Client: The target is a transglycosylase SLT domain-containing protein from Dothideomycetes.

Target sequence: MLFPIMLSLLSLSAHAIASPLKRSTICAADIVRVDPSTASCDSAPAAGECRTADQAAPYIAISYINYGIQSFGEQAALLALMLYESGDFKYAINHYPGVPGQGTRNMQSPAYNLQYAEFLAKVCTNCGITPAEVQSAQAQGPAAVLALVNTDEWSFGSAAWFLVTQCSPTVRQGLSAGTQAGWAAYLACIGTEANEQRNQLWSAAIALGQW

Starting minibinder sequence: MEDYLEIITQDGKKLRFESLSDALAALYNNRDDEDFKTVEIVFNENDPDVEDDYNLVEGLMKAFGRTFKAKFVDQ

Predicted structure:
């Protein structure tokens, strides 16, 4: 058929180029496609900590905006990490083995949660976290520091904060490329390694191609 | 330039955004501003993503303890 031979001129590429690229923002439906268990917190073991995709999506989207996480590849990797570390958003605190001060949606260590609290207090004068509150929480102990940063706004933001402040630009470029090697380099930056469940979540997120 | 979303502030100022992301940033960054306490948000009803866009805006405004007026227009 002569029409398929002329595909480049009549072309799906011309329509794809002429169509607005969807400048999509992650939404709850995307999260549920990656991980259907996020549709509900029914029967969650820690009901106060569990968030549905509907509850999480606005804060996840804002975290990507606040930290300049523009590429789909980086956004997909951050989502997959949070889903793994939070047990599909069911937890915000490490209950087993129960490390005091370890929490947020990326299960950030107590030491990094202090740095995160100090960062928020420094860069956001009206975010409800002051340097005095960080000092007071630090004096009380790591669980008090976690409580400052474990509201939904900050709890869903710590993964993006970690990527931007603690990982190299090369790690971010590798995530943007959407490759297994980029994913593995990111996991190494956060001090862990790939496993079957981490890879399954990442593969599910990256396979969407865009939000 | 096509407008993706318009926010009308309480004092009647019209803000146009090329992306949902930029509109969300404006709502978030101005969440304590009295002119953003009650807003009207204008969506393109022919955008195939309009339902997802609405739900995300609703989720964000609900997190602030606020409502908004939605208007769906044929662009």
């Amino acid at each position: 058929m002569l029409f398929p031979i002329m595909l480049s001129l009549l072309s799906l590429s011309a329509h794809a180029i002429a169509s607005p690229l969807k400048r999509s923002t992650i939404c709850a439906a995307d999260i549920v496609r990656v991980d259907p268990s996020t549709a509900s917190c029914d029967s969650a073991p820690a009901a106060g900590e569990c968030r549905t995709a509907d509850q999480a999506a606005p804060y996840i989207a804002i975290s990507y905006i606040n930290y300049g996480i523009q590429s789909f590849g980086e956004q997909a990797a951050l989502l997959a990490l949070m889903l793994y570390e939070s047990g599909d958003f069911k937890y915000a605190i490490n209950h087993y083995p129960g490390v005091p001060g370890q929490g947020t949606r990326n299960m950030q260590s107590p030491a990094y949660n202090l740095q995160y609290a100090e960062f928020l207090a420094k860069v956001c004068t009206n975010c409800g976290i002051t340097p005095a509150e960080v000092q007071s929480a630090q004096a009380q102990g790591p669980a008090a520091v976690l409580a400052l940063v474990n509201t939904d706004e900050w709890s869903f933001g710590s993964a993006a904060w970690f990527l931007v402040t603690q990982c190299s630009p090369t790690v971010r470029q590798g995530l943007s490329a959407g490759t297994q090697a980029g994913w593995a380099a990111y996991l190494a930056c956060i001090g862990t390694e790939a496993n079957e469940q981490r890879n399954q979540l990442w593969s599910a997120a990256i396979a969407l191609g865009q939000w | 330039m096509e407008d993706y979303l318009e926010i009308i502030t309480q004092d009647g100022k019209k803000l146009r955004f090329e992306s949902l992301s930029d509109a969300l940033a404006a709502l978030y960054n101005n969440r304590d501003d009295e002119d953003f306490k009650t807003v009207e948000i204008v969506f393109n009803e022919n955008d195939p993503d309009v339902e997802d866009d609405y739900n995300l805006v609703e989720g964000l405004m609900k997190a602030f303890g606020r409502t908004f007026k939605a208007k769906f227009v044929d662009q």

Consultant: Every structure and binding outcome discussed here is a computational prediction, not a measurement.

Client: Does Asp52Met in the binder improve binding, or is it a liability?

Consultant: It's predicted to be a large liability. Asp52, in the binder's second helix, rests against target Cys27. With methionine there is no reliable placement of the binder, so the new contacts are unknown. The site may need a short or charged side chain, and methionine is neither.

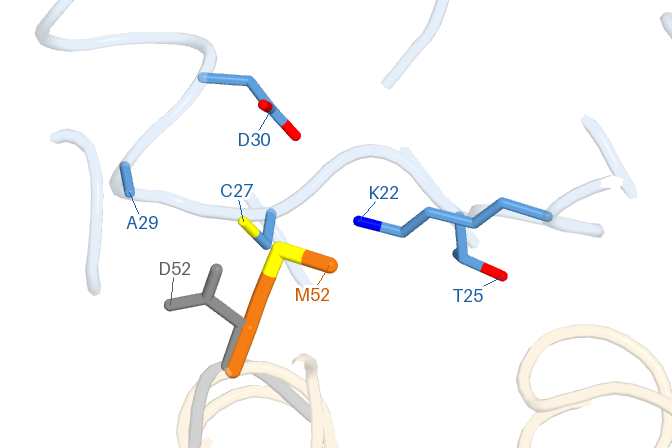
Asp52Met laid onto the parent's pose, with the old side chain gray, the new one orange and target residues, including Thr25, Cys27 and Ala29, blue. Dashes in these pictures mark polar contacts in a single prediction; a bond that most other predictions lack is treated as absent in the text.

Client: What would you expect Asn55Lys to do to the strength of binding, if anything?

Consultant: Probably strengthen it, by the predictions, so this variant becomes the parent. Neither residue at this second-helix position holds a steady contact with the target. Elsewhere, binder Ala25 now meets target Ile65, and binder Leu56 meets target Cys27. The benefit may be indirect, but the contacts don't show how lysine brings it about.

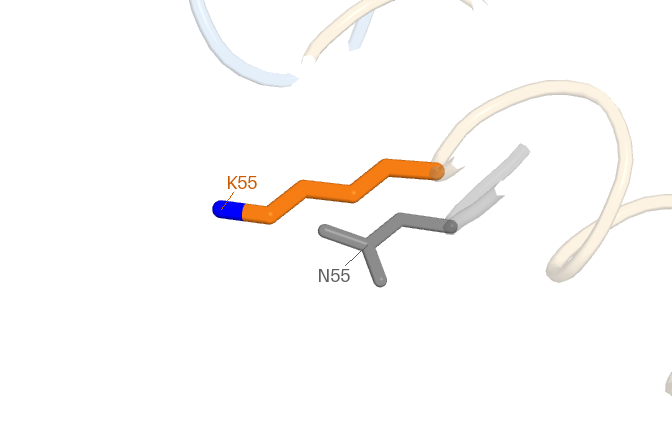
Asn55Lys, with no target residue near enough to be drawn.

Client: Should I prioritize Asp32Leu when choosing which binders to make?

Consultant: No, deprioritize it; predicted binding falls. Either residue in this binder loop only grazes target Asn126, so leucine apparently finds little to bury itself against. The binder also shifts. It gains contacts with target Thr25 and Asn126, but its Leu5 and Leu20 leave target Leu21, and its Glu18 loses a backbone hydrogen bond to target Lys22.

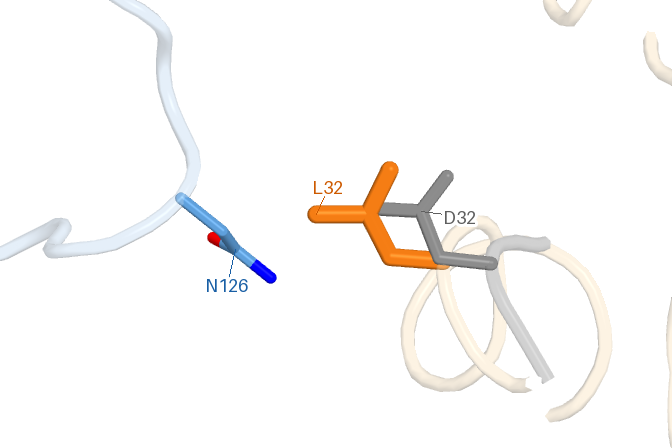
Asp32Leu beside target Asn126.

Client: I'm planning to introduce Leu5Lys. What happens to binding?

Consultant: Binding is expected to decrease. Leu5, on the binder's first strand, makes a hydrophobic contact with target Leu21, which the charged lysine doesn't keep. The binder shifts, and although its Ser21 gains a hydrogen bond to target Thr25, its Glu18 and Leu20 lose their backbone bonds to target Lys22. The leucine pairing probably helps hold this target loop in position.

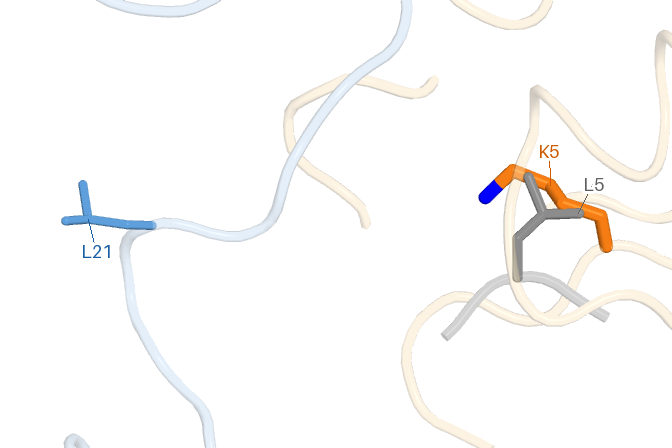
Leu5Lys beside target Leu21.

Client: What consequence does Asp52Glu have for binding to the target?

Consultant: Modelled binding becomes much weaker. Glutamate keeps the contact with target Cys27 and also reaches Ala29, but binder Leu56 loses target Cys27 and binder Leu20 loses target Leu21. Keeping the charge is therefore not enough. Since methionine also fares badly, extra length is the likely problem.

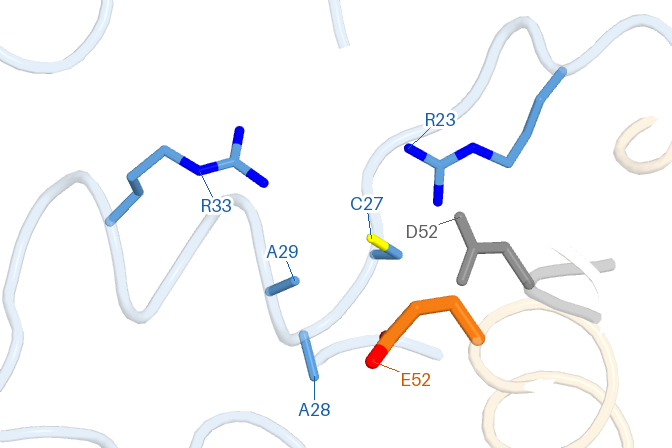
Asp52Glu among target residues including Arg23, Cys27 and Ala29.

Client: Would Glu18Thr be a gain or a loss for binding?

Consultant: Neither one, as computed. This binder loop residue hydrogen-bonds to target Lys22 backbone to backbone, which threonine does too. The parent keeps Glu18.

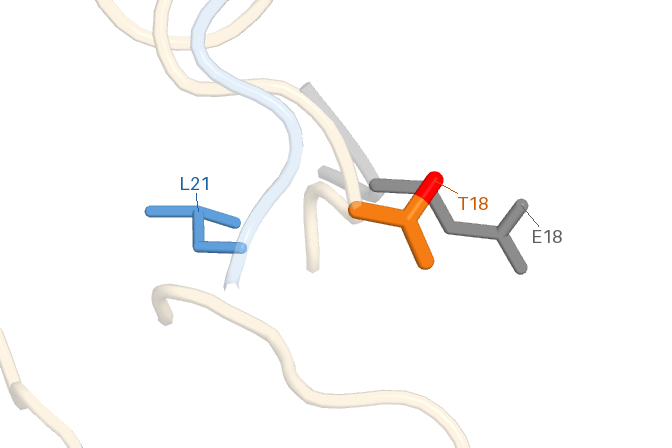
Glu18Thr near target Leu21.

Client: Does Ser19Tyr improve binding, or is it a liability?

Consultant: It improves predicted binding, and it joins Asn55Lys in the parent. Like serine, tyrosine in this binder loop lies against target Lys22, and its ring plausibly offers more surface to the lysine's long chain. Binder Glu2 gains a salt bridge to that lysine, binder Ser21 a hydrogen bond to the target's Arg23 backbone, and binder Tyr28 a contact with target Ile65. In exchange, binder Arg31 loses its salt bridge to target Glu153, and binder Leu60 leaves target Pro58.

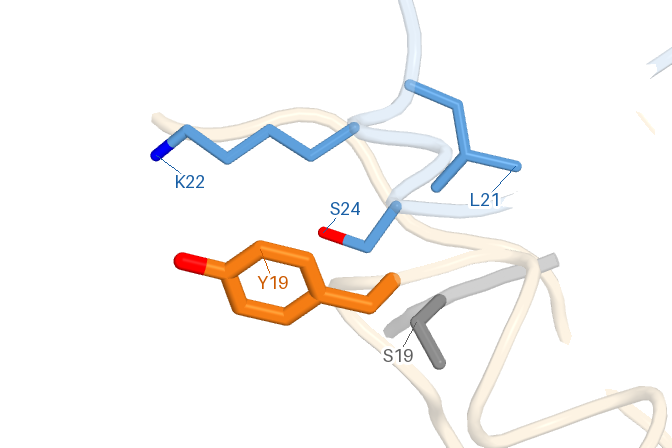
Ser19Tyr with target Leu21, Lys22 and Ser24.

Client: What would you expect Ser21Asp to do to binding?

Consultant: Probably nothing; the prediction is about level, so Ser21 stays. This serine, in the binder's first helix, hydrogen-bonds to the target's Arg23 backbone. Aspartate bonds instead to the backbone of target Ser24 and Thr25 and touches Ile65. Contacts elsewhere are both gained and lost, so one polar arrangement seems to substitute for another.

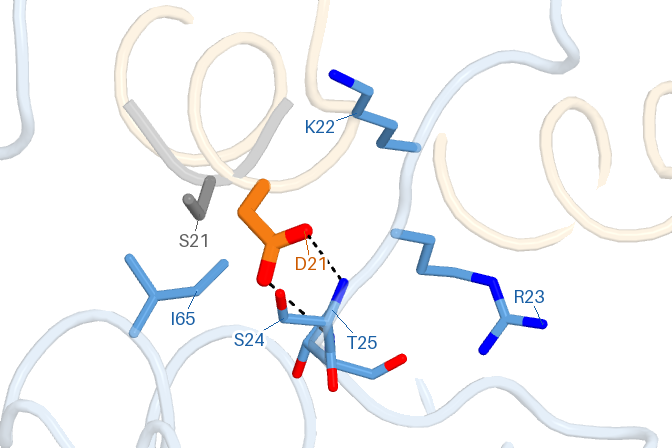
Ser21Asp with target residues including Arg23, Ser24, Thr25 and Ile65.

Client: Should I prioritize Asp47Ala?

Consultant: No; computed binding falls. Asp47, in a binder loop, sits against target Pro20 and hydrogen-bonds to the backbone of target Leu21. Alanine keeps neither contact, and the nearby salt bridge from binder Asp49 to target Arg23 goes too. The carboxylate appears to anchor this end of the target loop.

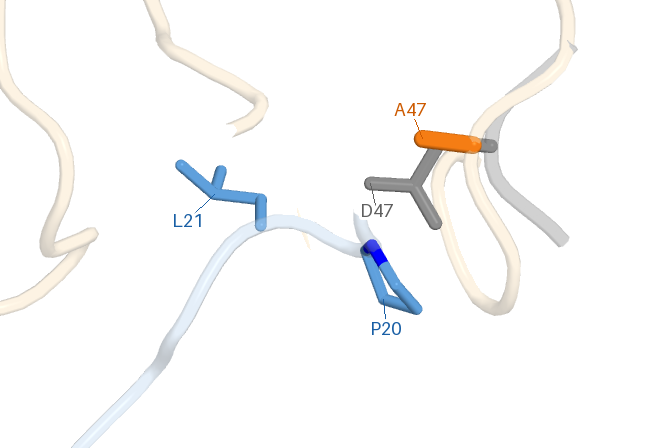
Asp47Ala beside target Pro20 and Leu21.

Client: I'm planning to introduce Gly59Ala. What happens to binding?

Consultant: Predicted binding decreases sharply. Gly59, in the binder's second helix, just brushes target Pro58, whereas alanine makes full contact. Yet binder Ser21 loses its hydrogen bonds to target Arg23, and binder Tyr28 leaves target Ile65. The added methyl group may act as a wedge, gaining a local contact at the expense of the wider fit.

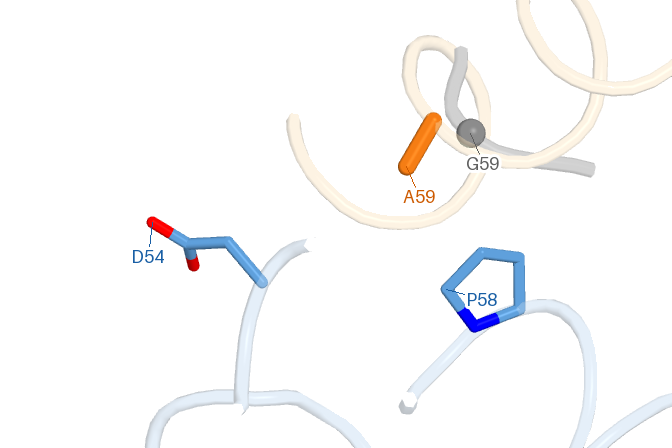
Gly59Ala with target Asp54 and Pro58.

Client: What consequence does Glu2Lys have for binding?

Consultant: Essentially none in the model, and the parent keeps Glu2. Reversing the charge near the binder's N-terminus removes the salt bridge to target Lys22, and lysine finds no steady partner. That bridge apparently contributes little, as is common for exposed ion pairs.

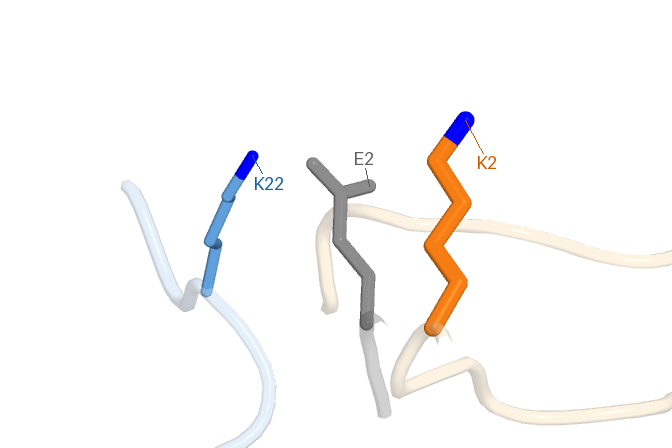
Glu2Lys with target Lys22.

Client: Would Tyr28Phe be a gain or a loss for binding?

Consultant: A large predicted loss. From the binder's first helix, Tyr28 lies against target Ile62, Ile65 and Asn66 and hydrogen-bonds to Glu153. Phenylalanine keeps only Ile62 of these, while picking up target Trp154, and binder Ser21 loses its backbone pairing with target Arg23. The hydroxyl probably both supplies a polar bond and positions the ring.

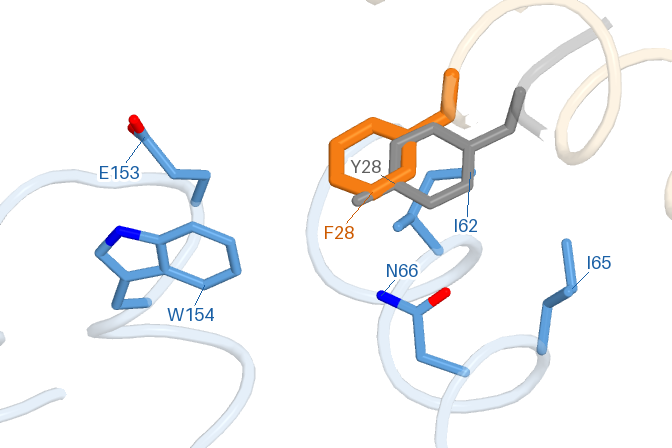
Tyr28Phe among target Ile62, Ile65, Asn66, Glu153 and Trp154.

Client: Does Lys55His improve binding, or is it a liability?

Consultant: It's a major liability in the prediction. In the current parent, Lys55 lightly touches target Asp54, while histidine has no steady contact. Binder Leu20 and Ser21 also lose backbone bonds to target Lys22 and Arg23, though binder Arg31 regains target Glu153. Attraction to Asp54 could explain why lysine beats both asparagine and the mostly uncharged histidine, but so faint a contact leaves the size of the drop unexplained.

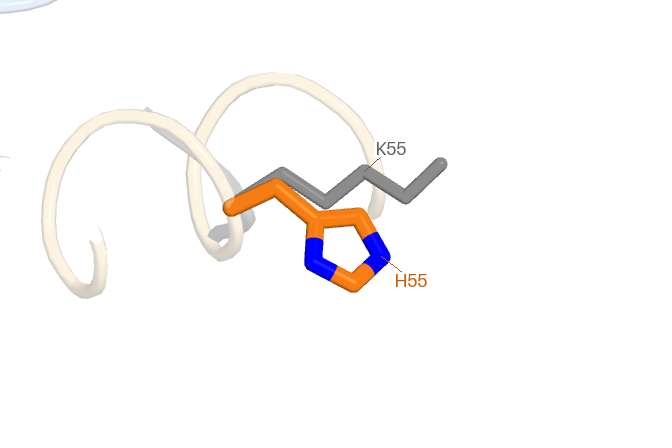
Lys55His with the parent laid onto the variant's pose and no target residue near enough to be drawn.

Client: What would you expect Glu18Gln to do to binding?

Consultant: Probably nothing, going by the prediction, so the parent is unchanged. The backbone hydrogen bond to target Lys22 persists, as it does with threonine, which suggests that the charge here is dispensable.

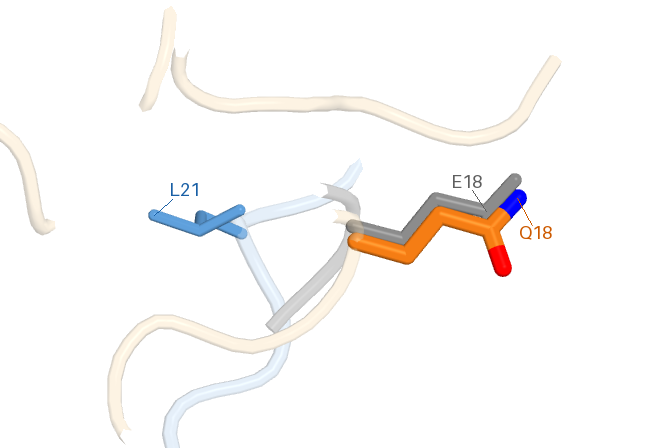
Glu18Gln near target Leu21.

Client: Should I prioritize Asp47Glu?

Consultant: No, deprioritize it; predicted binding falls steeply. Glutamate only skims target Leu21 and Lys22, giving up aspartate's contact with Pro20 and its bond to the Leu21 backbone. Binder Ser21 also loses its hydrogen bonds to target Arg23, and gains along the target's helices don't compensate. Together with the alanine variant, this suggests that the site needs a carboxylate at aspartate's reach.

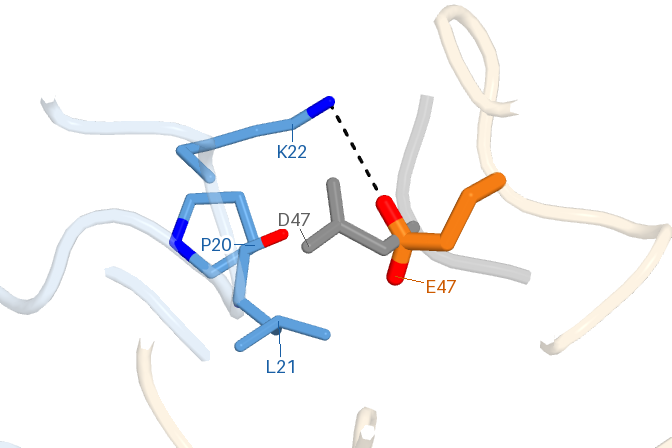
Asp47Glu with target Pro20, Leu21 and Lys22.

Client: Which design comes out best overall?

Consultant: The one carrying Asn55Lys and Ser19Tyr. It is predicted to bind far better than the starting design, and its interface is modelled with confidence.

Final sequence: MEDYLEIITQDGKKLRFEYLSDALAALYNNRDDEDFKTVEIVFNENDPDVEDDYKLVEGLMKAFGRTFKAKFVDQ

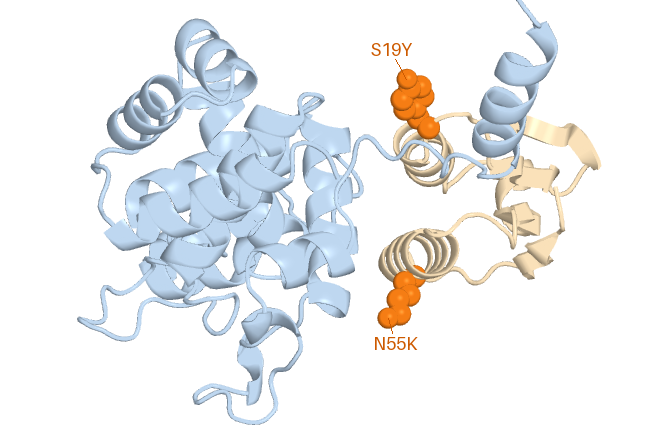
The whole final complex, with the target pale blue, the binder pale orange and the Asn55Lys and Ser19Tyr side chains as orange spheres.

Client: What does this target want from a binder?

Consultant: The predictions favor holding the target's loop from Pro20 to Cys27 together with its neighboring helical surface. Along the loop, they favor hydrophobic Leu5 and Leu20 against target Leu21, aromatic Tyr19 against target Lys22, and backbone hydrogen bonds from binder positions 18, 20 and 21. Short aspartates suit binder positions 47 and 52, while binder Asp49 and Asp53 pair with target Arg23.

On the helical surface, they favor binder Tyr28, with its ring against target Ile62 and Ile65 and its hydroxyl available to Glu153. The binder's Ala25, Leu56, Leu60 and Ala63 add nonpolar contacts, with lysine preferred at 55 and glycine at 59.

Binder positions 2, 18 and 21 tolerate the mutations tried. The predictions argue against lysine at 5, leucine at 32, alanine at 47 and histidine at 55. They also warn strongly against some changes that look mild: lengthening Asp47 or Asp52, removing the Tyr28 hydroxyl, or adding a methyl group at Gly59.